# Reading an antibody interface on dTDP-4-dehydrorhamnose 3,5-epimerase

Our starting design was an antibody Fv set against a bacterial dTDP-4-dehydrorhamnose 3,5-epimerase. It sat across the target's N-terminal stretch and a neighboring patch of strand and loop.

Target: MDKGVTLFPGVIVTPLNKVHHSKGDIFHVLKRSESSYSDFGEAYFTSVYAGVTKGWKKHTRMRMNLVVPVGDVTFFIHCEKEGKTESITLGGKHYARLTIEPGYWVAFRGEEQAINLVLNIASLPHDPLEAESFELNRFPLS

Starting design: VH: EVQLVESGGGLVKPGGSLRLSCAASGYTYSSSSIHWVRQAPGKGLEWIGYIFPYSGYDHYNEKFKTRFTISVDKAKNSAYLQMNSLRAEDTAVYYCTRRRSYFMTFYYWGQGTLVTVSS VL: DIQMTQSPSSLSASVGDRVTITCRASEDIQDVLAWYQQKPGKVPKLLIYDADKLQTGVPSRFSGTGSGTDYTLTISSLQPEDVATYFCQQGFFVPTTFGQGTKLEIK

Here is the predicted structure of the unmutated complex.
């Protein structure tokens, strides 16, 4: 990952281009040639209302590649090994791809009143056997 | 309070090696990276690389990757910059720094240590 | 690598003057732009982060504006203690890169 900022060794924030155009901008997301890409399993959008937090969820095999094309979303990433939570807000102000290797706990909160959309380009299709969930109070958000 | 103290600077001949130290205190550093930045006399700042002290994960500006190595001693809460094959253009004040947050903006700075490469 | 171009390279101003320093990035850095103050013989001090956010403990006469590739540091009323070299830095891309500096003097 040669351009991305690292939050944890397996959690990287990669700058993404917004190609400005008079008829509407192009928002780049992920190319197969990038080191953040490992495989394609599925892609989906999830939304989150303002002030609402979803999570915690941990994937044991899936690499996630997350972007916020609409709104602003604060991601909380908890590393059990280090006992630490890092957070980052992505969306319209800071358009970047968040890549999370398997093993990290993830929660996210909507920050915009209108719509907050998160795109996940996942390395695996949905498989409940490789994912774990906890209630939000299980780990500190800060 | 977060404190960073560099040491180990001095005079070295071209082709030589030098190891700089950065002693850290006043924070839990397991999820924070420690960065090295240098400033040649009268010049701007140049980022060298970082290390995560707990995991030992490191990353470098490609310009320095072959000659400079960053390491950590968790017991001493210290990071090191090993500089090999030194050249005159490596003459600079070397700082260790820590990010303010998740982007590469630096709030915590040591006092710097001067390295002079001269015959 | 992202090139950061600062201007002017130096300037002189009187106490009380409004001072403006500019910084241009070679690519859109999405407001991840910092301004540092460095007094002679001292370490850099963070003044502004994220283009327009004032770091705790920094006087309110300092402000930042700009977006995309063009950014500005403003000192609304220059004080004697503001004599320093000022650097901009983009922190969005790795490697992070700095402007070459602007030396500010009191005339």
């Amino acid at each position: 990952m040669d351009k991305g900022v690292t939050l944890f060794p397996g959690v990287i924030v990669t700058p993404l281009n917004k190609v400005h155009h008079s008829k509407g901008d192009i928002f780049h997301v992920l190319k197969r040639s990038e080191s953040s890409y490992s495989d394609f399993g599925e892609a989906y959008f999830t939304s989150v209302y303002a002030g609402v937090t979803k999570g915690w969820k941990k994937h044991t095999r899936m690499r996630m590649n997350l972007v916020v094309p609409v709104g602003d979303v604060t991601f909380f990433i908890h590393c059990e090994k280090e006992g630490k939570t890092e957070s980052i807000t992505l969306g319209g102000k800071h358009y970047a791809r968040l890549t999370i290797e398997p093993g990290y706990w993830v929660a996210f909160r909507g920050e915009e009143q209108a719509i907050n959309l998160v795109l996940n380009i996942a390395s695996l299709p949905h498989d409940p056997l490789e994912a774990e969930s906890f209630e939000l109070n299980r780990f500190p958000l800060s | 309070e977060v404190q960073l103290v560099e040491s180990g600077g001095g005079l070295v001949k071209p082709g030589g090696s030098l190891r700089l130290s950065c002693a850290a205190s006043g924070y839990t550093y397991s999820s924070s990276s420690i960065h090295w930045v240098r400033q040649a006399p009268g010049k701007g700042l140049e980022w060298i690389g970082y290390i995560f002290p707990y995991s030992g994960y490191d990353h470098y500006n490609e310009k320095f990757k072959t000659r400079f190595t960053i390491s950590v001693d968790k017991a001493k809460n210290s990071a090191y910059l090993q500089m090999n094959s030194l050249r005159a253009e490596d003459t600079a004040v070397y700082y260790c720094t820590r990010r303010r947050s998740y982007f590469m903006t630096f709030y915590y700075w040591g006092q710097g240590t001067l390295v002079t490469v001269s015959s | 690598d992202i090139q950061m171009t600062q201007s002017p390279s130096s300037l002189s101003a009187s106490v009380g003057d409004r001072v403006t320093i500019t910084c241009r990035a070679s690519e859109d850095i999405q407001d991840v732009l910092a301004w540092y103050q460095q007094k002679p013989g001292k370490v850099p001090k963070l003044l502004i982060y994220d283009a327009d956010k004032l770091q705790t403990g920094v006087p309110s006469r300092f402000s930042g504006t700009g977006s995309g590739t063009d950014y500005t540091l403003t000192i609304s009323s220059l004080q004697p203690e503001d004599v320093a070299t000022y650097f901009c830095q983009q922190g969005f891309f790795v490697p992070t890169t700095f402007g070459q500096g602007t030396k500010l003097e009191i005339k």

Numbering runs sequentially along each chain. Every structure and outcome here was computed, with each verdict resting on a predicted interface and none on an assay.

Let us begin with the heavy chain. Tyr50 and Arg99 hydrogen-bonded to target Thr6, while Phe52, Tyr54, Tyr57, Tyr102 and Phe103 supplied aromatic packing. On the light chain, Phe92 and Phe93 lay against target Pro15, Val94 paired backbones with target Lys3, and Gln30 hydrogen-bonded to the backbone of target Leu16, His94 and Tyr95. Light Lys53 stood near a like charge, target Lys93.

## 1. Heavy Y54K

The first replacement put lysine in place of heavy Tyr54, a CDR-H2 residue that rested on target Glu82. Predicted binding was essentially unchanged, and the starting design remained the current lead.

The lysine also packed on Glu82, without forming a salt bridge, and heavy Glu62 picked up target Met1. Apparently either a ring or a long chain could supply this contact.

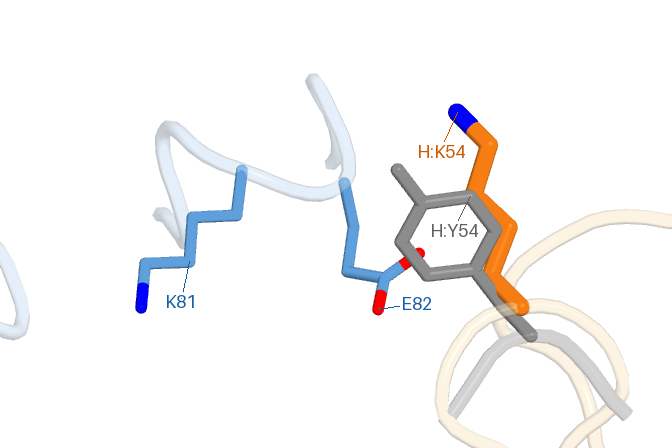
Heavy Y54K beside target Lys81 and Glu82, with the old side chain in gray, the new one in orange and target residues in blue. Here and below, any dashes link polar atoms that lie close in one sampled model; the discussion ignores those that don't recur across predictions.

## 2. Heavy H59L

Heavy His59, also in CDR-H2, only grazed target Asp2. With leucine there, the variant came out far behind in the prediction.

The complex could no longer be modelled with confidence. A polar side chain may suit this charged end of the target, but so faint a contact does not explain so large a loss.

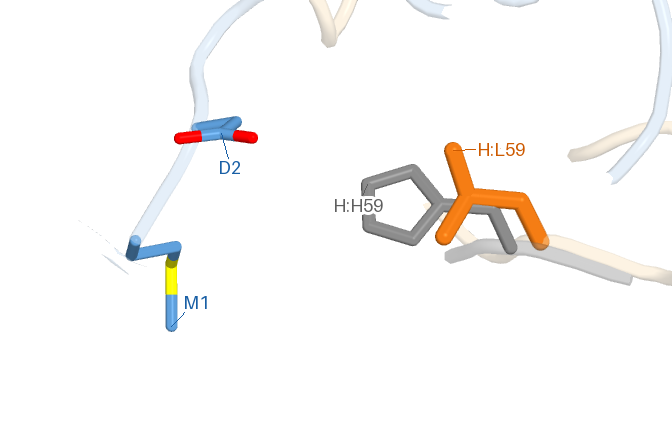
Heavy H59L near target Met1 and Asp2.

## 3. Light F92L

Now to CDR-L3, where light Phe92 packed against target Pro15. Exchanging it for leucine was expected to reduce affinity sharply.

No reliable pose emerged. Leucine is hydrophobic too, but it lacks the flat aromatic face that stacks well on a proline ring, and that may have been the difference.

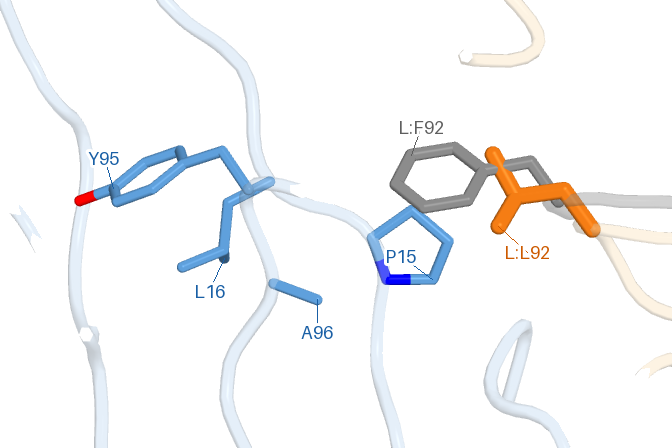
Light F92L with target Pro15, Leu16, Tyr95 and Ala96.

## 4. Light F92V

The same phenylalanine on target Pro15 next became valine. This variant scored far below the current lead.

Again, its placement was uncertain. Valine is short and branches close to the backbone, so it probably could not cover the surface the ring had covered.

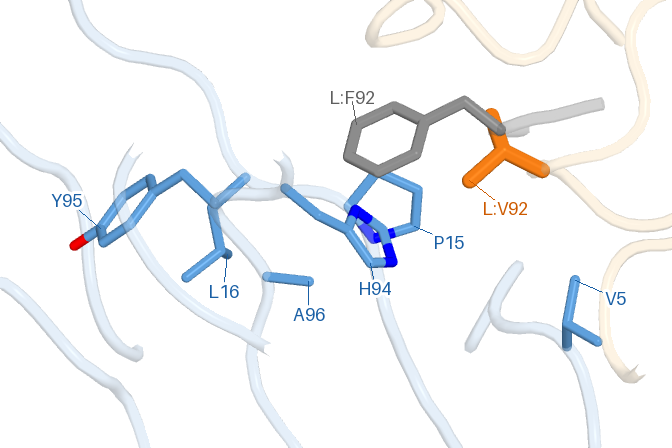
Light F92V among target Val5, Pro15, Leu16, His94, Tyr95 and Ala96.

## 5. Light F92M

Methionine offered a longer, flexible side chain in place of the light Phe92 ring on target Pro15. It was predicted to impair binding severely.

This time we had a pose to inspect. Met92 still touched Pro15, and heavy Phe52 gained target Pro9, but light Gln30 lost its hydrogen bond to target Leu16 and its packing on target Tyr95. Taken together, the replacements at 92 suggested that the ring's shape mattered, perhaps partly by supporting neighboring contacts.

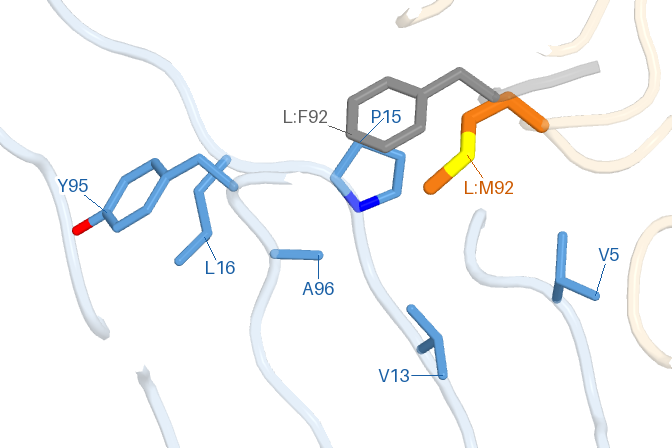
Light F92M among target Val5, Val13, Pro15, Leu16, Tyr95 and Ala96.

## 6. Light F93R

Next door, light Phe93 also leaned on target Pro15. The arginine variant was expected to be a much weaker binder.

It gave no trustworthy pose. A flexible, positive side chain was plausibly a poor partner for proline, especially with target Lys3 nearby.

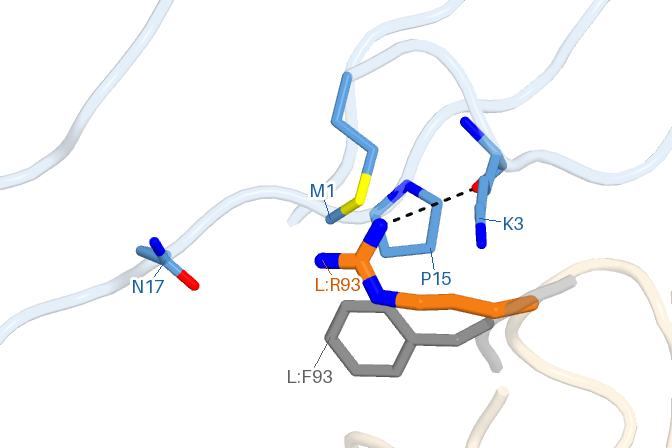
Light F93R with target Met1, Lys3, Pro15 and Asn17.

## 7. Light F93Y + V94E

Here light Phe93, on target Pro15, became tyrosine, and light Val94 became glutamate. The valine had shared a backbone hydrogen bond with target Lys3 and packed along Lys3, Gly4 and Val5. The pair came out ahead in the prediction and was carried forward as the current lead.

Tyr93 kept Pro15 and added target Met1. Glu94 gave up Gly4 and Val5 but held its contacts with Lys3 and added a salt bridge to it. Heavy Phe52 also reached target Pro9. Keeping a ring while pairing opposite charges made chemical sense, although we cannot credit either replacement alone.

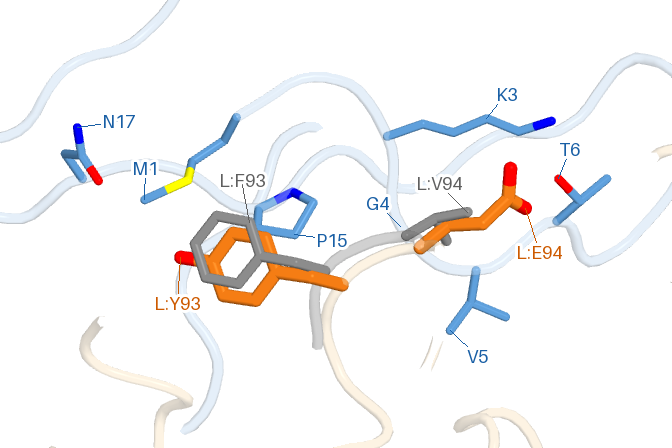
Light F93Y + V94E with target Met1, Lys3 through Thr6, Pro15 and Asn17.

## 8. Heavy S32P

In CDR-H1, heavy Ser32 brushed target Leu7, Glu82, Lys84 and Glu86. Proline at this position was expected to enhance affinity, and the variant became the current lead.

Notice that the proline itself made only faint contact, with Glu86. The other changes lay elsewhere: heavy Tyr50 gained a hydrogen bond to target Lys3, and heavy Arg99 traded its bond to the target Thr6 backbone for packing on target Val5. Proline restricts the backbone, so it may have steadied the loop in a useful shape.

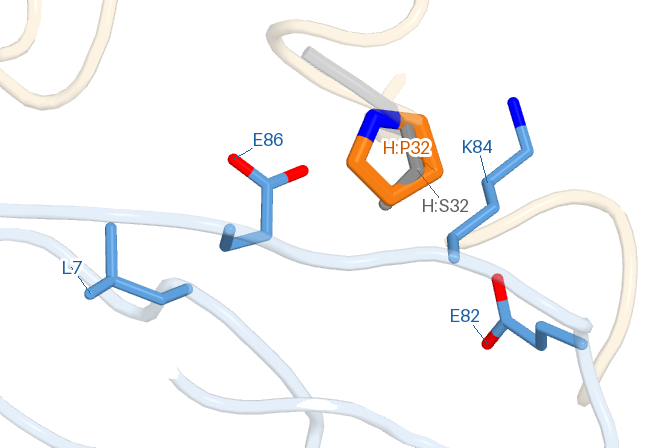
Heavy S32P near target Leu7, Glu82, Lys84 and Glu86.

## 9. Heavy S55G + Y102F

Heavy Ser55 in CDR-H2, which skimmed target Pro9, became glycine. Heavy Tyr102 in CDR-H3, which lay on target Ser87 and Ile88, became phenylalanine. Together they scored far below the current lead.

The prediction could not settle on a pose. Glycine may have loosened its loop, or the tyrosine hydroxyl may have mattered; this variant could not separate the two.

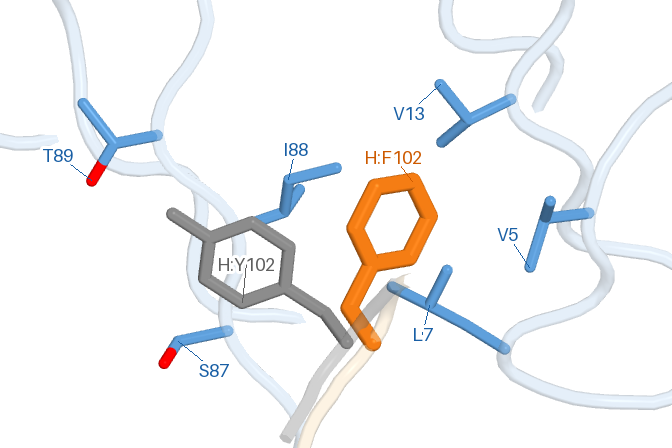
Heavy Y102F with target Val5, Leu7, Val13, Ser87, Ile88 and Thr89.

## 10. Heavy Y57M

Heavy Tyr57 in CDR-H2 was another ring resting on a proline, target Pro9. Replacing it with methionine was predicted to impair binding greatly.

Met57 still reached Pro9. Light Gln30 gained packing on target His94, while heavy Arg99 lost target Val5. These small shifts hardly accounted for the drop, though a flexible chain may have fitted the proline less snugly than a ring.

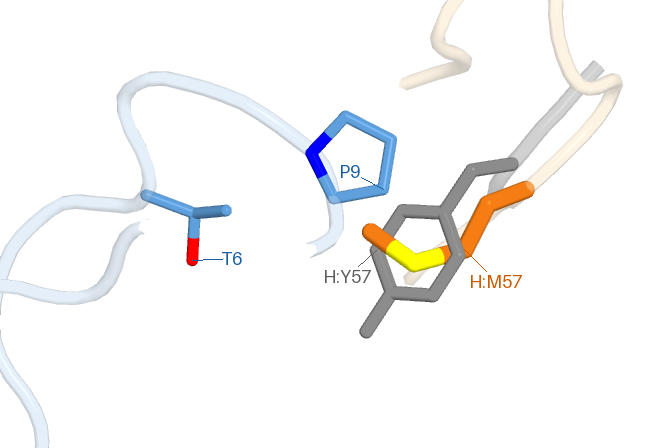
Heavy Y57M beside target Thr6 and Pro9.

## 11. Heavy Y57I

Isoleucine was then tried in place of the same tyrosine on target Pro9. The prediction put this variant far behind.

No dependable pose was found. Since neither a flexible nor a branched side chain had substituted for tyrosine, hydrophobicity alone seemed insufficient here.

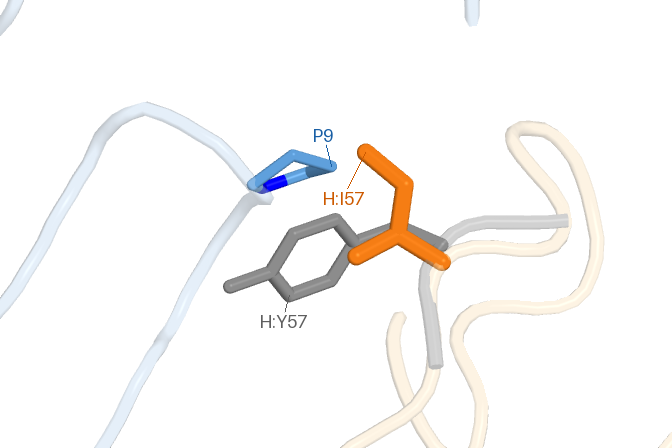
Heavy Y57I beside target Pro9.

## 12. Light Y93H

In the current lead, light Tyr93 packed on target Asp2 and Pro15. Histidine, a smaller and more polar ring, was expected to make a far weaker binder.

His93 retained only Pro15. Target Lys3 lost both its salt bridge to light Glu94 and its hydrogen bond to heavy Tyr50. Heavy Arg99 returned from target Val5 to the Thr6 backbone, and light Gln30 gained packing on target His94. With the arginine result, this suggested that position 93 needed a larger, more hydrophobic ring.

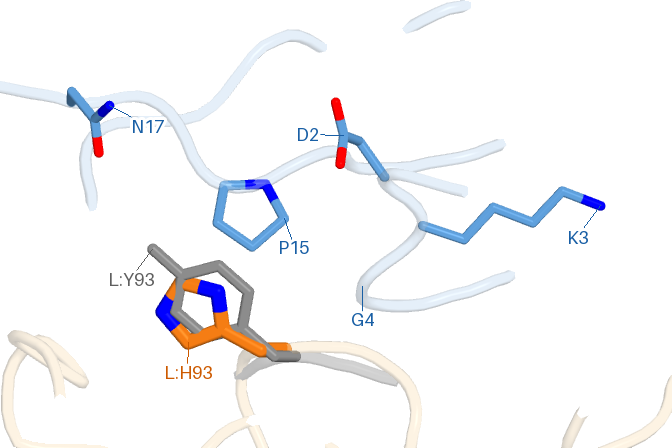
Light Y93H with target Asp2, Lys3, Gly4, Pro15 and Asn17.

## 13. Heavy Y50F + R99T

Heavy Tyr50, hydrogen-bonded to target Lys3 and Thr6, became phenylalanine, while heavy Arg99, packed on target Val5, became threonine. The combination was expected to reduce affinity steeply.

Its binding mode was left unresolved. Phenylalanine has no hydroxyl for those bonds, and threonine lacks arginine's reach and charge, so either or both could have been responsible.

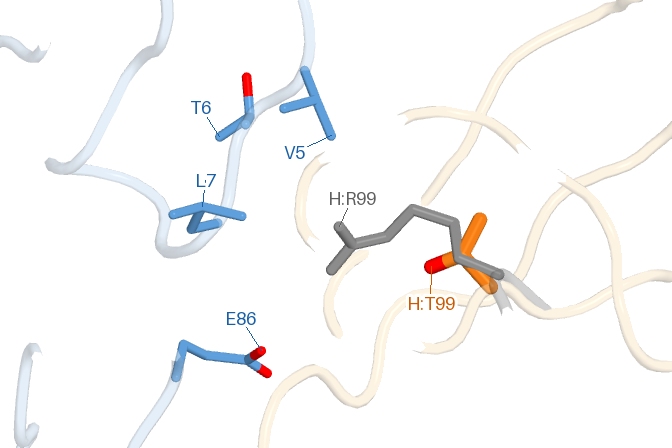
Heavy R99T, with the variant laid onto the earlier design's pose, near target Val5, Thr6, Leu7 and Glu86.

## 14. Heavy F52I + Y57I

Heavy Phe52 lay along target Thr6, Leu7, Phe8 and Pro9, and heavy Tyr57 shared Pro9. With both changed to isoleucine, the variant scored far below the current lead.

There was no convincing pose. Losing both rings probably stripped away much of the packing on this stretch. But Y57I alone had already caused a large predicted loss, so the cost of F52I remained unknown.

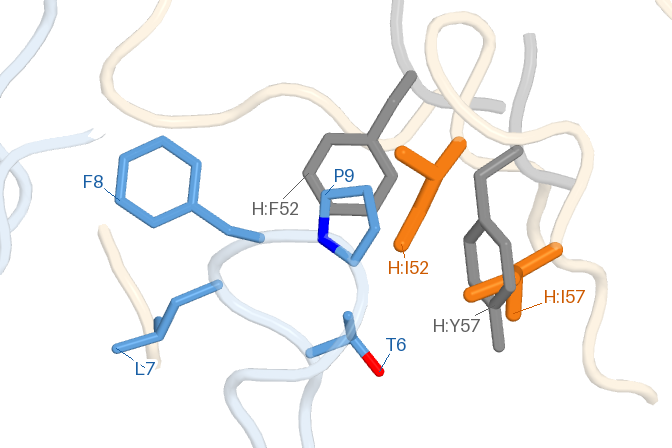
Heavy F52I + Y57I along target Thr6, Leu7, Phe8 and Pro9.

## 15. Light D31Y

Light Asp31 in CDR-L1 had no consistent contact with the target. Tyrosine there was predicted to improve binding, and this variant took over as the current lead.

Tyr31 packed on target Lys93. Heavy Pro32 also settled against target Phe8 and Glu86, and heavy Phe103 gained target Ile88. A ring can lie along the hydrocarbon part of a lysine, so tyrosine probably supplied a contact the short aspartate could not.

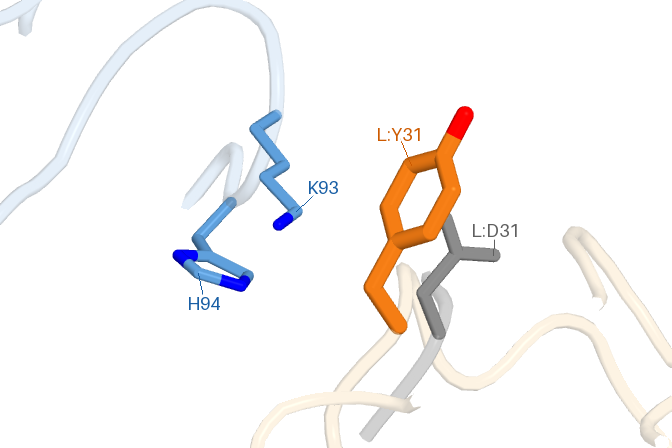
Light D31Y beside target Lys93 and His94.

## The design we ended with

The best design overall carried heavy S32P and light D31Y + F93Y + V94E. It came out far ahead of the start in the prediction, with a confidently modelled interface.

Final design: VH: EVQLVESGGGLVKPGGSLRLSCAASGYTYSSPSIHWVRQAPGKGLEWIGYIFPYSGYDHYNEKFKTRFTISVDKAKNSAYLQMNSLRAEDTAVYYCTRRRSYFMTFYYWGQGTLVTVSS VL: DIQMTQSPSSLSASVGDRVTITCRASEDIQYVLAWYQQKPGKVPKLLIYDADKLQTGVPSRFSGTGSGTDYTLTISSLQPEDVATYFCQQGFYEPTTFGQGTKLEIK

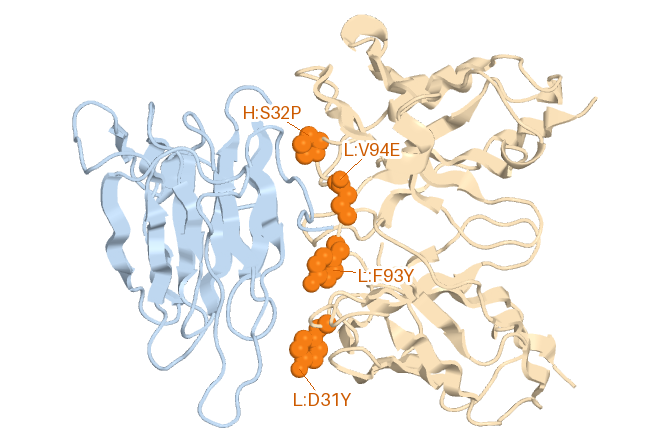
The whole final complex, with the target in pale blue, the binder in pale orange and side chains that differ from the start as orange spheres.

So what did this target want? Above all, the predictions favored aromatic rings against its prolines: phenylalanine at light 92 and tyrosine or phenylalanine at light 93 on Pro15, and tyrosine at heavy 57 on Pro9, with heavy Phe52 alongside. They also favored tyrosine at light 31 on target Lys93 and a rigid proline at heavy 32.

Target Lys3 attracted polar partners. In the final model it formed a salt bridge with light Glu94 and hydrogen bonds with heavy Tyr50 and His59. Heavy Arg99 paired with target Glu86, and light Gln30 held the target backbone. Of these binder residues, only His59 was replaced on its own, so the evidence for the others was less direct.

Heavy 54 tolerated lysine with little predicted change. The predictions disfavored aliphatic side chains at light 92 or heavy 57, arginine or histidine at light 93, leucine at heavy 59, and the heavy pairs S55G + Y102F and Y50F + R99T. Against this target's prolines, merely staying in contact was not enough; the favored designs kept a broad, flat ring in place.